# Fitting a minibinder to a bacterial DUF6794 protein

A glutamine sits on a helix of our target, a bacterial DUF6794 domain-containing protein, just where the first and third helices of an 88-residue minibinder come to meet it. Its amide can make hydrogen bonds, while its carbon stem offers a surface to pack against. All structures and binding effects here are computed, not measured, and may be mistaken.

Target sequence: MNTFLDKFPSTVEKAVDRLAVDMTFADKTRLANMDEAALIRFHQSYGIFLRNEFRLPGNDLLMKSCLAAADLKTITPGQASYILLKELQKRLLAGNILKVVK

Starting binder: QNSGGVWNEADQEEFRELAEEFVVDQVQKAFKKGLSKEEAKKIFWKEYGKVFSDIRKQNPANIDFMRQVVSDMFEDTWEVLELLEQKR

Modelled complex:
């Protein structure tokens, strides 16, 4: 394996997968239950981490994936990291819904 | 708070944590009222002056840092609220 693409995710889905792998169950539960205000607050610090970790905005493929996910014409790097965070929350909520059925 | 000058990274992070709730609360209120960004900034800086008065007096070497941090947080929060409005 010699491609640079394995170092930085090129899609929202891959980025979210990578983030979820590193989260504890407690972290996942906390994020899944954040309301909009809490999520925006969390993004103030976690957005910086996301932008640095995934090289936004320079990671053109990931930026393009974020644009497509939001169905928007343009976004800023801060908007891109928020889209990633919201998609991560959606992923975790889907898992929490399955556990609630239990 | 370290006296005698410019904050180290840990002190800077403590200020960021302190500022987050203030900034998000102020910006969301202004956005919900339908204020323009310019109107919201005017109110924001007035409230910032009131809420962070003591910290600024106690930490004069860090005043520009503090102002830049909350200014950046304002812009980031406003951008996110614009994104959410467009998606509705």
């Amino acid at each position: 394996m010699n491609t640079f693409l394995d170092k930085f995710p090129s899609t929202v889905e891959k980025a979210v997968d990578r983030l979820a792998v590193d989260m504890t169950f407690a972290d996942k539960t906390r994020l899944a239950n954040m309301d909009e205000a809490a999520l925006i607050r969390f993004h103030q610090s976690y957005g910086i981490f996301l932008r640095n970790e995934f090289r936004l905005p320079g990671n053109d493929l990931l930026m393009k994936s974020c644009l497509a996910a939001a169905d928007l014409k343009t976004i800023t790097p801060g908007q891109a990291s928020y889209i990633l965070l919201k998609e991560l929350q959606k992923r975790l909520l889907a898992g929490n819904i399955l556990k609630v059925v239990k | 708070q370290n006296s005698g000058g410019v904050w180290n990274e840990a002190d800077q992070e403590e200020f960021r944590e302190l500022a987050e709730e203030f900034v998000v609360d102020q910006v969301q209120k202004a956005f919900k009222k339908g204020l323009s960004k310019e109107e919201a900034k005017k109110i924001f800086w007035k409230e910032y002056g009131k809420v962070f008065s003591d910290i600024r007096k106690q930490n004069p070497a860090n005043i520009d840092f503090m102002r830049q941090v909350v200014s950046d947080m304002f812009e980031d929060t406003w951008e996110v609220l614009e994104l959410l409005e467009q998606k509705r």

Each trial mutates the incumbent, the best design so far. Mutated residues always belong to the binder, and the residues they touch belong to the target.

## The target helix around Gln44

Problem: Binder Leu84, on helix 3, rests against target Glu36. What does Leu84→Trp do?

Solution: Predicted affinity decreases sharply, and the binder has no reliable placement. The indole may be too bulky for this spot.

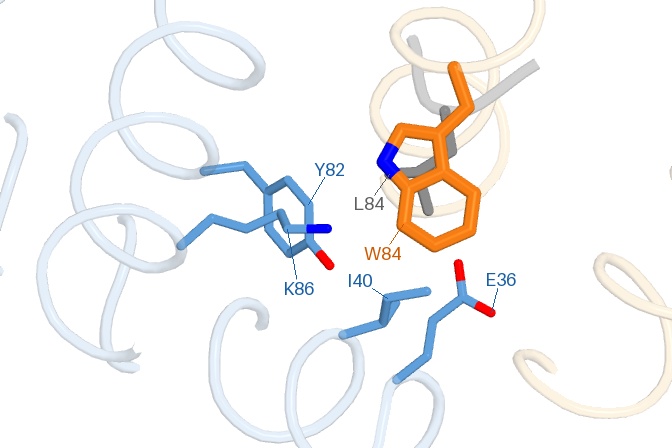
Leu84→Trp, with the old side chain gray, the new one orange, and target Glu36, Ile40, Tyr82 and Lys86 blue. The close-ups each come from a single predicted structure, whose polar contacts are dashed; the text follows the consensus of the predictions, so the two can differ.

Problem: On helix 1, Glu20 lies against target Gln44. Does removing its charge with Glu20→Gln matter?

Solution: Predicted affinity is essentially unchanged, so the incumbent stays. Glutamine keeps the contact, suggesting that charge counts for little here.

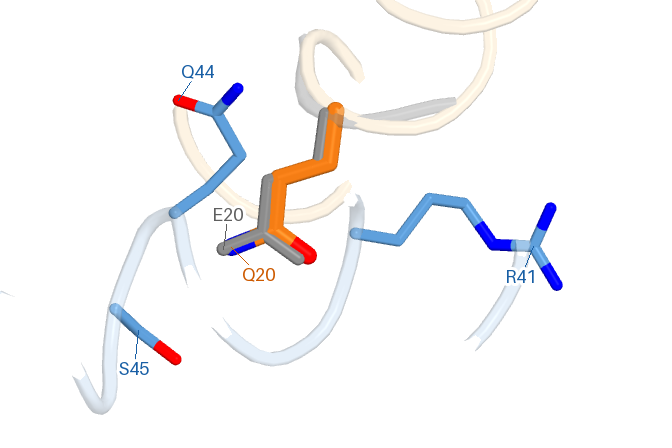
Glu20→Gln beside target Arg41, Gln44 and Ser45.

Problem: On helix 3, Met73 packs against target Gln44 and Thr77 hydrogen-bonds to it. How does Met73→Ala/Thr77→Phe fare?

Solution: There is a large decrease in predicted affinity, and the pose is uncertain. Phenylalanine lacks threonine's hydroxyl, but this trial cannot separate the two mutations.

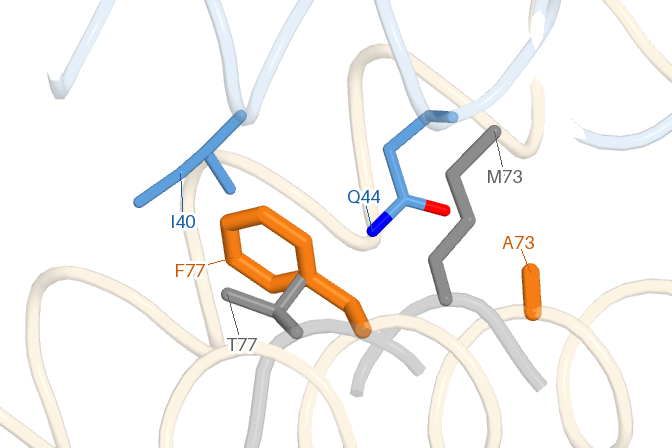
Met73→Ala/Thr77→Phe near target Ile40 and Gln44.

## Helix 3 against Ile40, Gln79 and Tyr82

Problem: Binder Val80 nestles against target Ile40 and Tyr82. What follows from the similarly shaped Val80→Thr?

Solution: Predicted affinity decreases, with no dependable pose. A hydroxyl replaces a methyl, which probably suits these largely nonpolar neighbors less well.

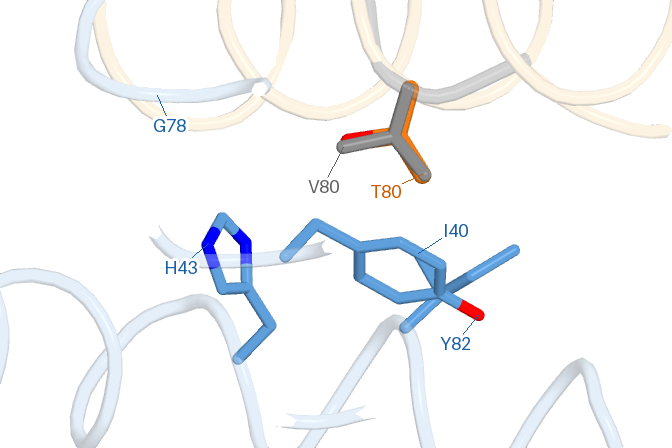
Val80→Thr among target Ile40, His43, Gly78 and Tyr82.

Problem: Gln28 on helix 1 touches target Ala37, while Glu79 on helix 3 hydrogen-bonds to target Thr76 and contacts Gln79. What about Gln28→His/Glu79→Lys?

Solution: The pair decreases predicted affinity steeply and leaves the binding geometry unclear. Reversing the charge may disrupt the Thr76 bond, though the histidine could also contribute.

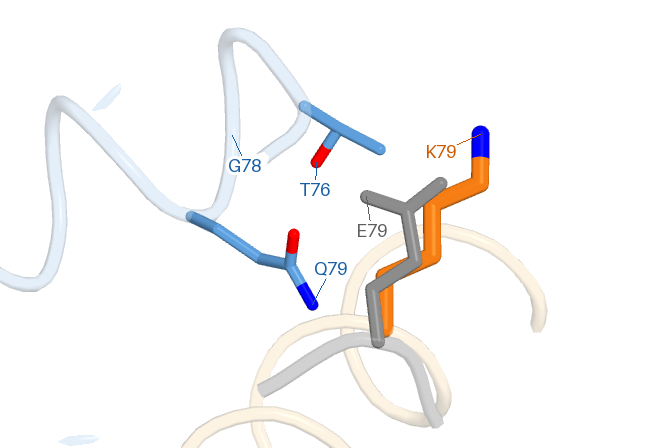
Glu79→Lys by target Thr76, Gly78 and Gln79.

Problem: Binder Leu83 leans on target Gln79 and Ile83. What happens with Leu83→Arg?

Solution: Predicted affinity falls a long way. No convincing complex emerges, perhaps because a charged group is costly to bury where leucine sits.

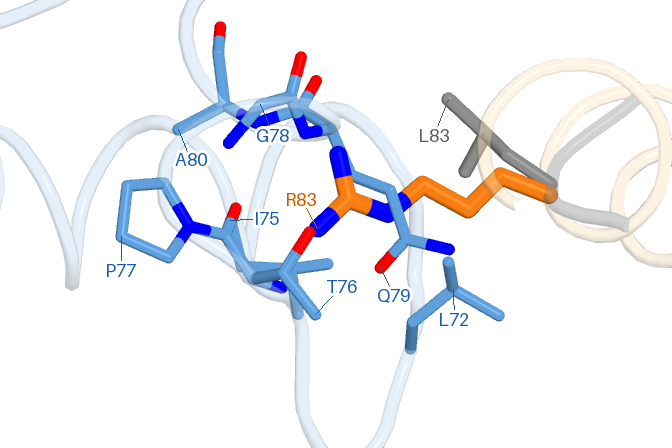
Leu83→Arg, laid onto the earlier design's pose, near target Leu72, Thr76 and Gln79.

## The surfaces near Arg41, Gln44 and Ala70

Problem: Binder Glu20 still meets target Gln44. What if Glu20→Ala trims it to a methyl?

Solution: Predicted affinity increases, and this becomes the incumbent. Ala20 touches both Arg41 and Gln44. Since glutamine makes no difference, the gain probably comes from smaller size more than lost charge.

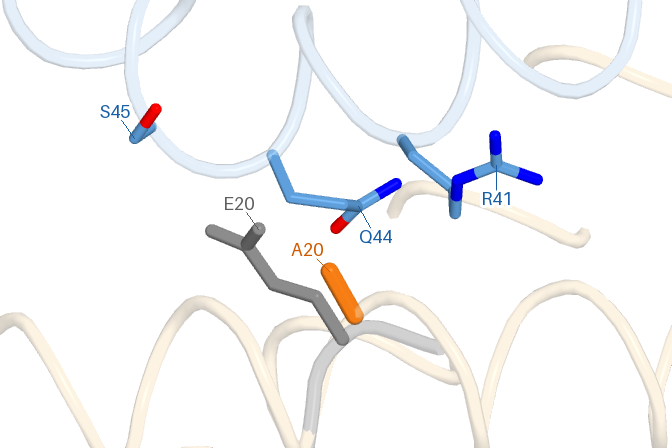
Glu20→Ala beside target Arg41, Gln44 and Ser45.

Problem: Near the end of helix 3, Lys87 grazes target Ala69 and Ala70. Does Lys87→Gln change anything?

Solution: It increases predicted affinity and is carried forward. Gln87 only brushes Ala70, while binder Gln28 picks up contact with target Ala37 again. These contacts do not clearly explain the gain.

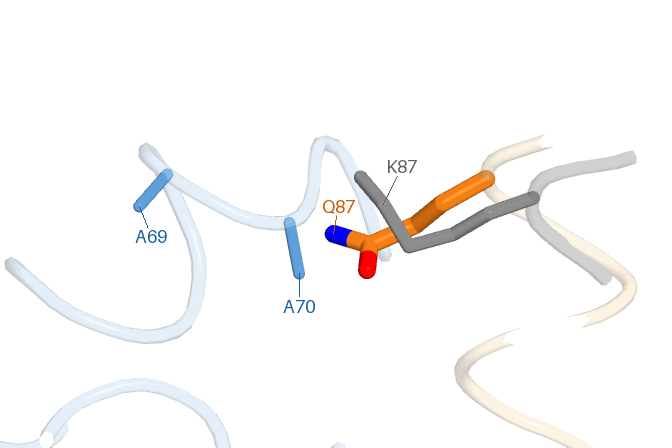
Lys87→Gln near target Ala69 and Ala70.

Problem: Binder Met73 packs against target Gln44. What does Met73→Ala do alone?

Solution: Predicted affinity increases, giving a new incumbent. Alanine still reaches Gln44. Binder Thr77 and Leu81 gain contact with target Ile40, and Ala20 favors Arg41 over Gln44, while binder Gln28 and Glu79 lose their packing against Ala37 and Gln79, respectively. The shorter side chain may let helix 3 settle closer. This also makes Thr77→Phe the likelier cause of the earlier pair's loss.

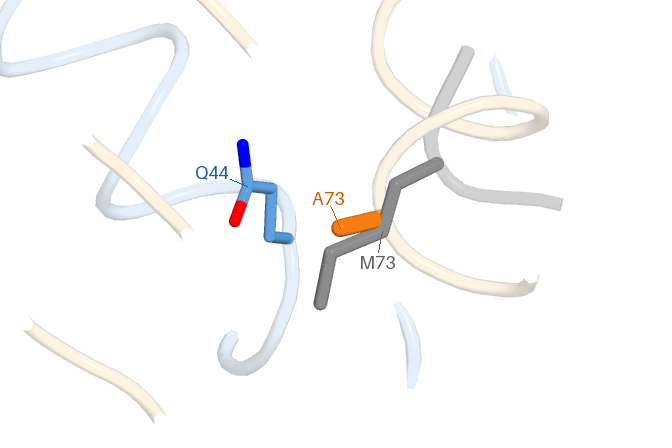
Met73→Ala next to target Gln44.

## In and around the Tyr82 patch

Problem: Binder Val80 now touches target Ile40, His43 and Tyr82. How does the longer, still nonpolar Val80→Met compare?

Solution: Predicted affinity decreases greatly. Methionine keeps those partners and also reaches Gly78 and Gln79, so more contact need not mean a better fit. It may crowd the site.

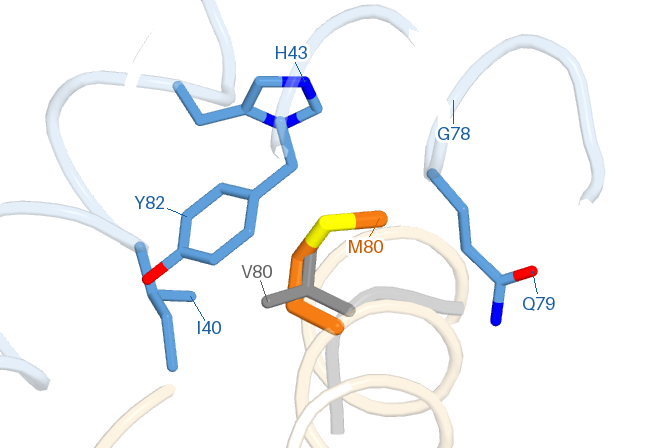
Val80→Met among target Ile40, His43, Gly78, Gln79 and Tyr82.

Problem: Binder Leu83 lies across target Gln79, Tyr82 and Ile83. What is the effect of Leu83→Asn?

Solution: A steep decrease in predicted affinity follows, without a trustworthy pose. As with arginine, a polar group seems a poor substitute for leucine's hydrocarbon.

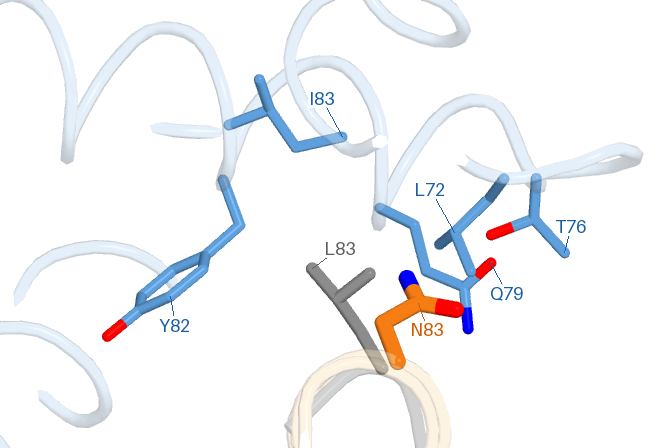
Leu83→Asn, laid onto the earlier design's pose, near target Gln79, Tyr82 and Ile83.

Problem: Val80→Lys puts an amine at the position facing target Ile40, His43 and Tyr82. How does the design respond?

Solution: Its predicted affinity drops sharply, and its placement becomes doubtful. Lysine probably combines excess length with the cost of burying a charge.

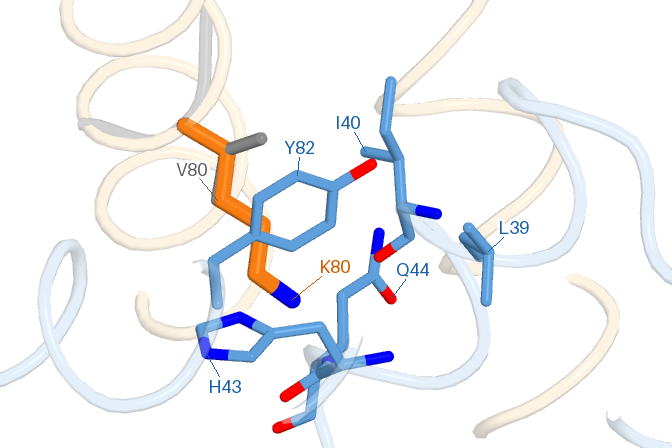
Val80→Lys, laid onto the earlier design's pose, near target Ile40, His43 and Tyr82.

Problem: Binder Glu82, on helix 3, only skims target Gln79. What does Glu82→Gln bring?

Solution: Predicted affinity holds about level, and the mutation is not kept. Glutamine's contact is just as faint, consistent with a peripheral position.

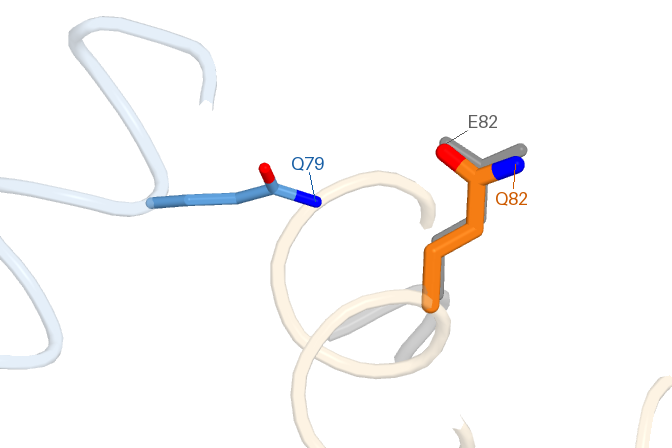
Glu82→Gln beside target Gln79.

Problem: Binder Ala20 touches target Arg41, and Leu83 touches Gln79, Tyr82 and Ile83. What if Ala20→Leu/Leu83→Phe enlarges both?

Solution: Predicted affinity decreases by a wide margin. Leu20 adds Gln44, Phe83 adds Ala70 and Leu72, and binder Leu84 meets Tyr82. However, binder Ala73 leaves Gln44, and binder Asp76 loses its hydrogen bond to His43. Either larger residue might push helix 3 out of position.

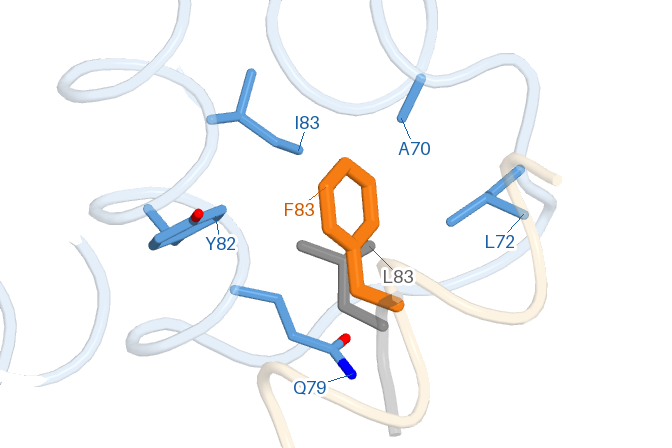
Leu83→Phe among target Ala70, Leu72, Gln79, Tyr82 and Ile83.

Problem: Val80→Ala shrinks the side chain against target Ile40, His43 and Tyr82. Where does that leave the design?

Solution: Predicted affinity is far lower. Ala80 loses His43 and probably underfills the site. New contacts elsewhere, including a salt bridge from binder Arg88 to target Glu36, do not appear to compensate.

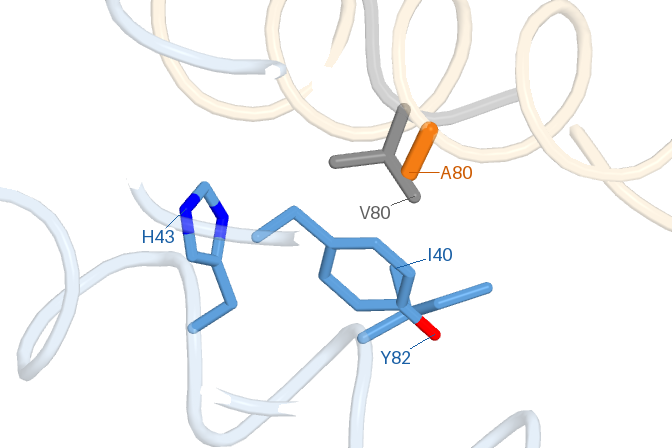
Val80→Ala facing target Ile40, His43 and Tyr82.

## Along binder helices 1 and 3

Problem: Binder Ala20 sits against target Arg41. How does Ala20→Gln fare in this incumbent?

Solution: It decreases predicted affinity heavily. Gln20 keeps Arg41, and both it and binder Asp76 gain packing against Gln44. Despite those contacts, the position again seems to prefer a small residue.

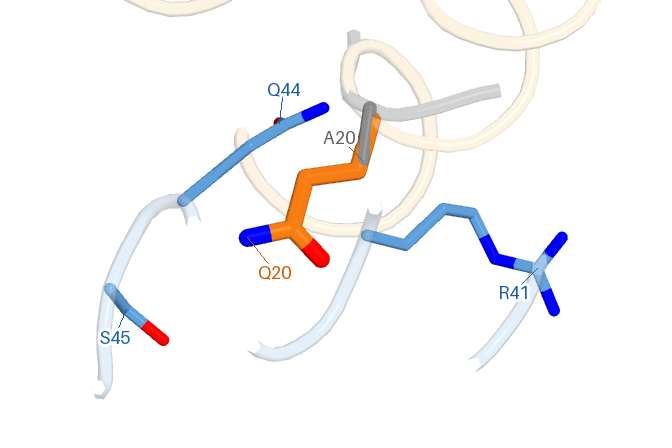
Ala20→Gln beside target Arg41, Gln44 and Ser45.

Problem: On helix 3, Asp76 hydrogen-bonds to target His43, and Leu81 touches Ile40. What comes of Asp76→His/Leu81→Tyr?

Solution: The decrease in predicted affinity is large. His76 lies against Arg51 without the His43 bond, while Tyr81 retains Ile40. Binder Ala73 and Thr77 lose their packing against Gln44 and Ile40, respectively. Removing an acid near an arginine may be costly, but neither mutation is tested alone.

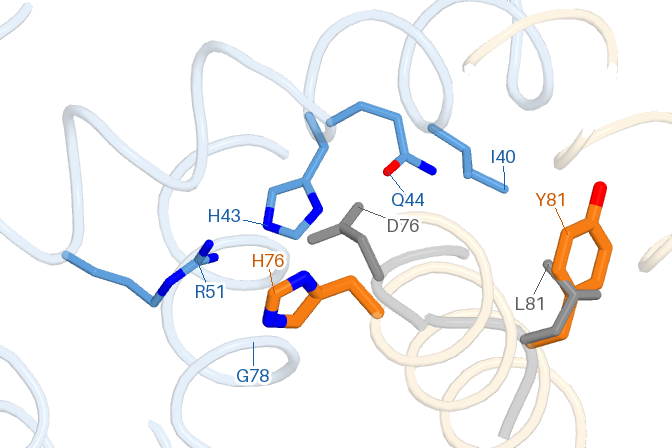
Asp76→His/Leu81→Tyr near target Ile40, His43, Gln44 and Arg51.

Problem: Val24 on helix 1 contacts target Ile40 and Arg41, and Gln86 on helix 3 contacts Leu72. What does Val24→Leu/Gln86→Ala do?

Solution: Predicted affinity increases, and both mutations join the incumbent. Leu24 extends to Ala37, and Ala86 keeps Leu72. Binder Asp76 and Gln87 gain hydrogen bonds to the target backbone at Gln44 and Ala70, respectively, although Thr77 leaves Ile40 and Leu84 leaves Glu36. Leucine's reach or alanine's preference for helices could help; their shares are unknown.

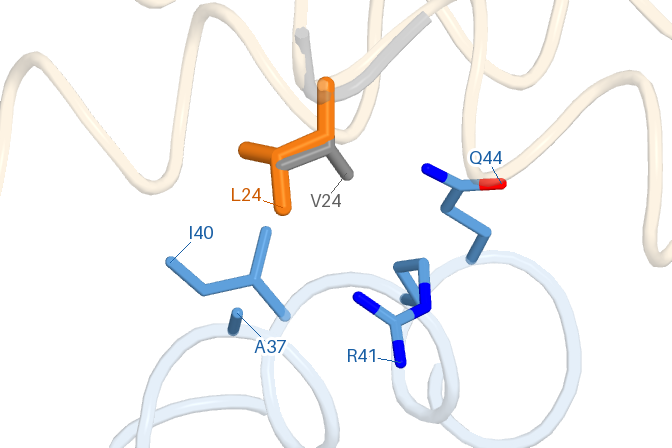
Val24→Leu among target Ala37, Ile40, Arg41 and Gln44.

Problem: Leu18, on helix 1, has no lasting contact with the target. What happens with Leu18→Glu?

Solution: Predicted affinity hardly moves, so the incumbent stands. Binder Ala20 gains a backbone hydrogen bond with Gln44, but Glu18 finds no steady partner either, which probably explains the tolerance.

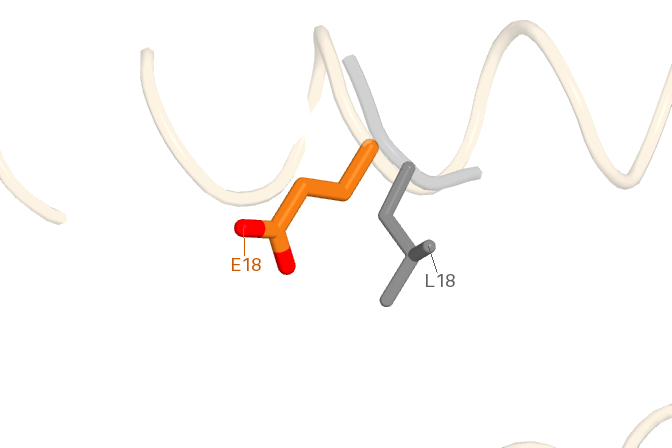
Leu18→Glu, with no target residue close enough to draw.

## The whole interface

The best design carries Glu20→Ala/Val24→Leu/Met73→Ala/Gln86→Ala/Lys87→Gln. Its predicted affinity is far above that of the starting binder, and its interface is modelled with confidence.

Final binder: QNSGGVWNEADQEEFRELAAEFVLDQVQKAFKKGLSKEEAKKIFWKEYGKVFSDIRKQNPANIDFMRQVVSDAFEDTWEVLELLEAQR

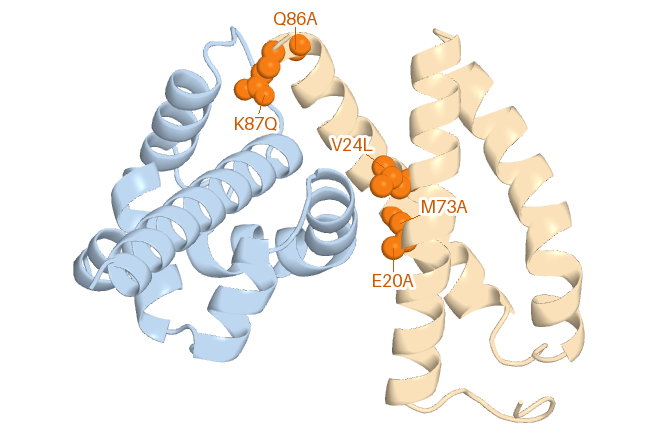
The final complex, with the target pale blue, the binder pale orange, and side chains that differ from the start as orange spheres.

The predictions favor closely fitted aliphatic side chains on binder helix 3. Val80 sits against target Ile40, His43 and Tyr82, where smaller, longer, polar and charged replacements all lower predicted affinity. Leu83 covers target Gln79, Tyr82 and Ile83, and outperforms both arginine and asparagine. Binder Leu24 and Leu81 complete the packing around target Ile40.

Around this core, the favored design keeps its polar partners. Binder Asp76 hydrogen-bonds to target His43 and forms a salt bridge with Arg51, binder Thr77 bonds to Gln44, and binder Glu79 bonds to Thr76. Each is changed only within a pair, so its individual worth is inferred. At the edge, binder Ala86 meets Leu72 and Gln87 reaches the backbone of Ala70.

Near target Arg41 and Gln44, the predictions favor alanine at binder positions 20 and 73. They argue against long side chains there, against tryptophan at binder position 84, and against polar or charged groups at positions 80 and 83.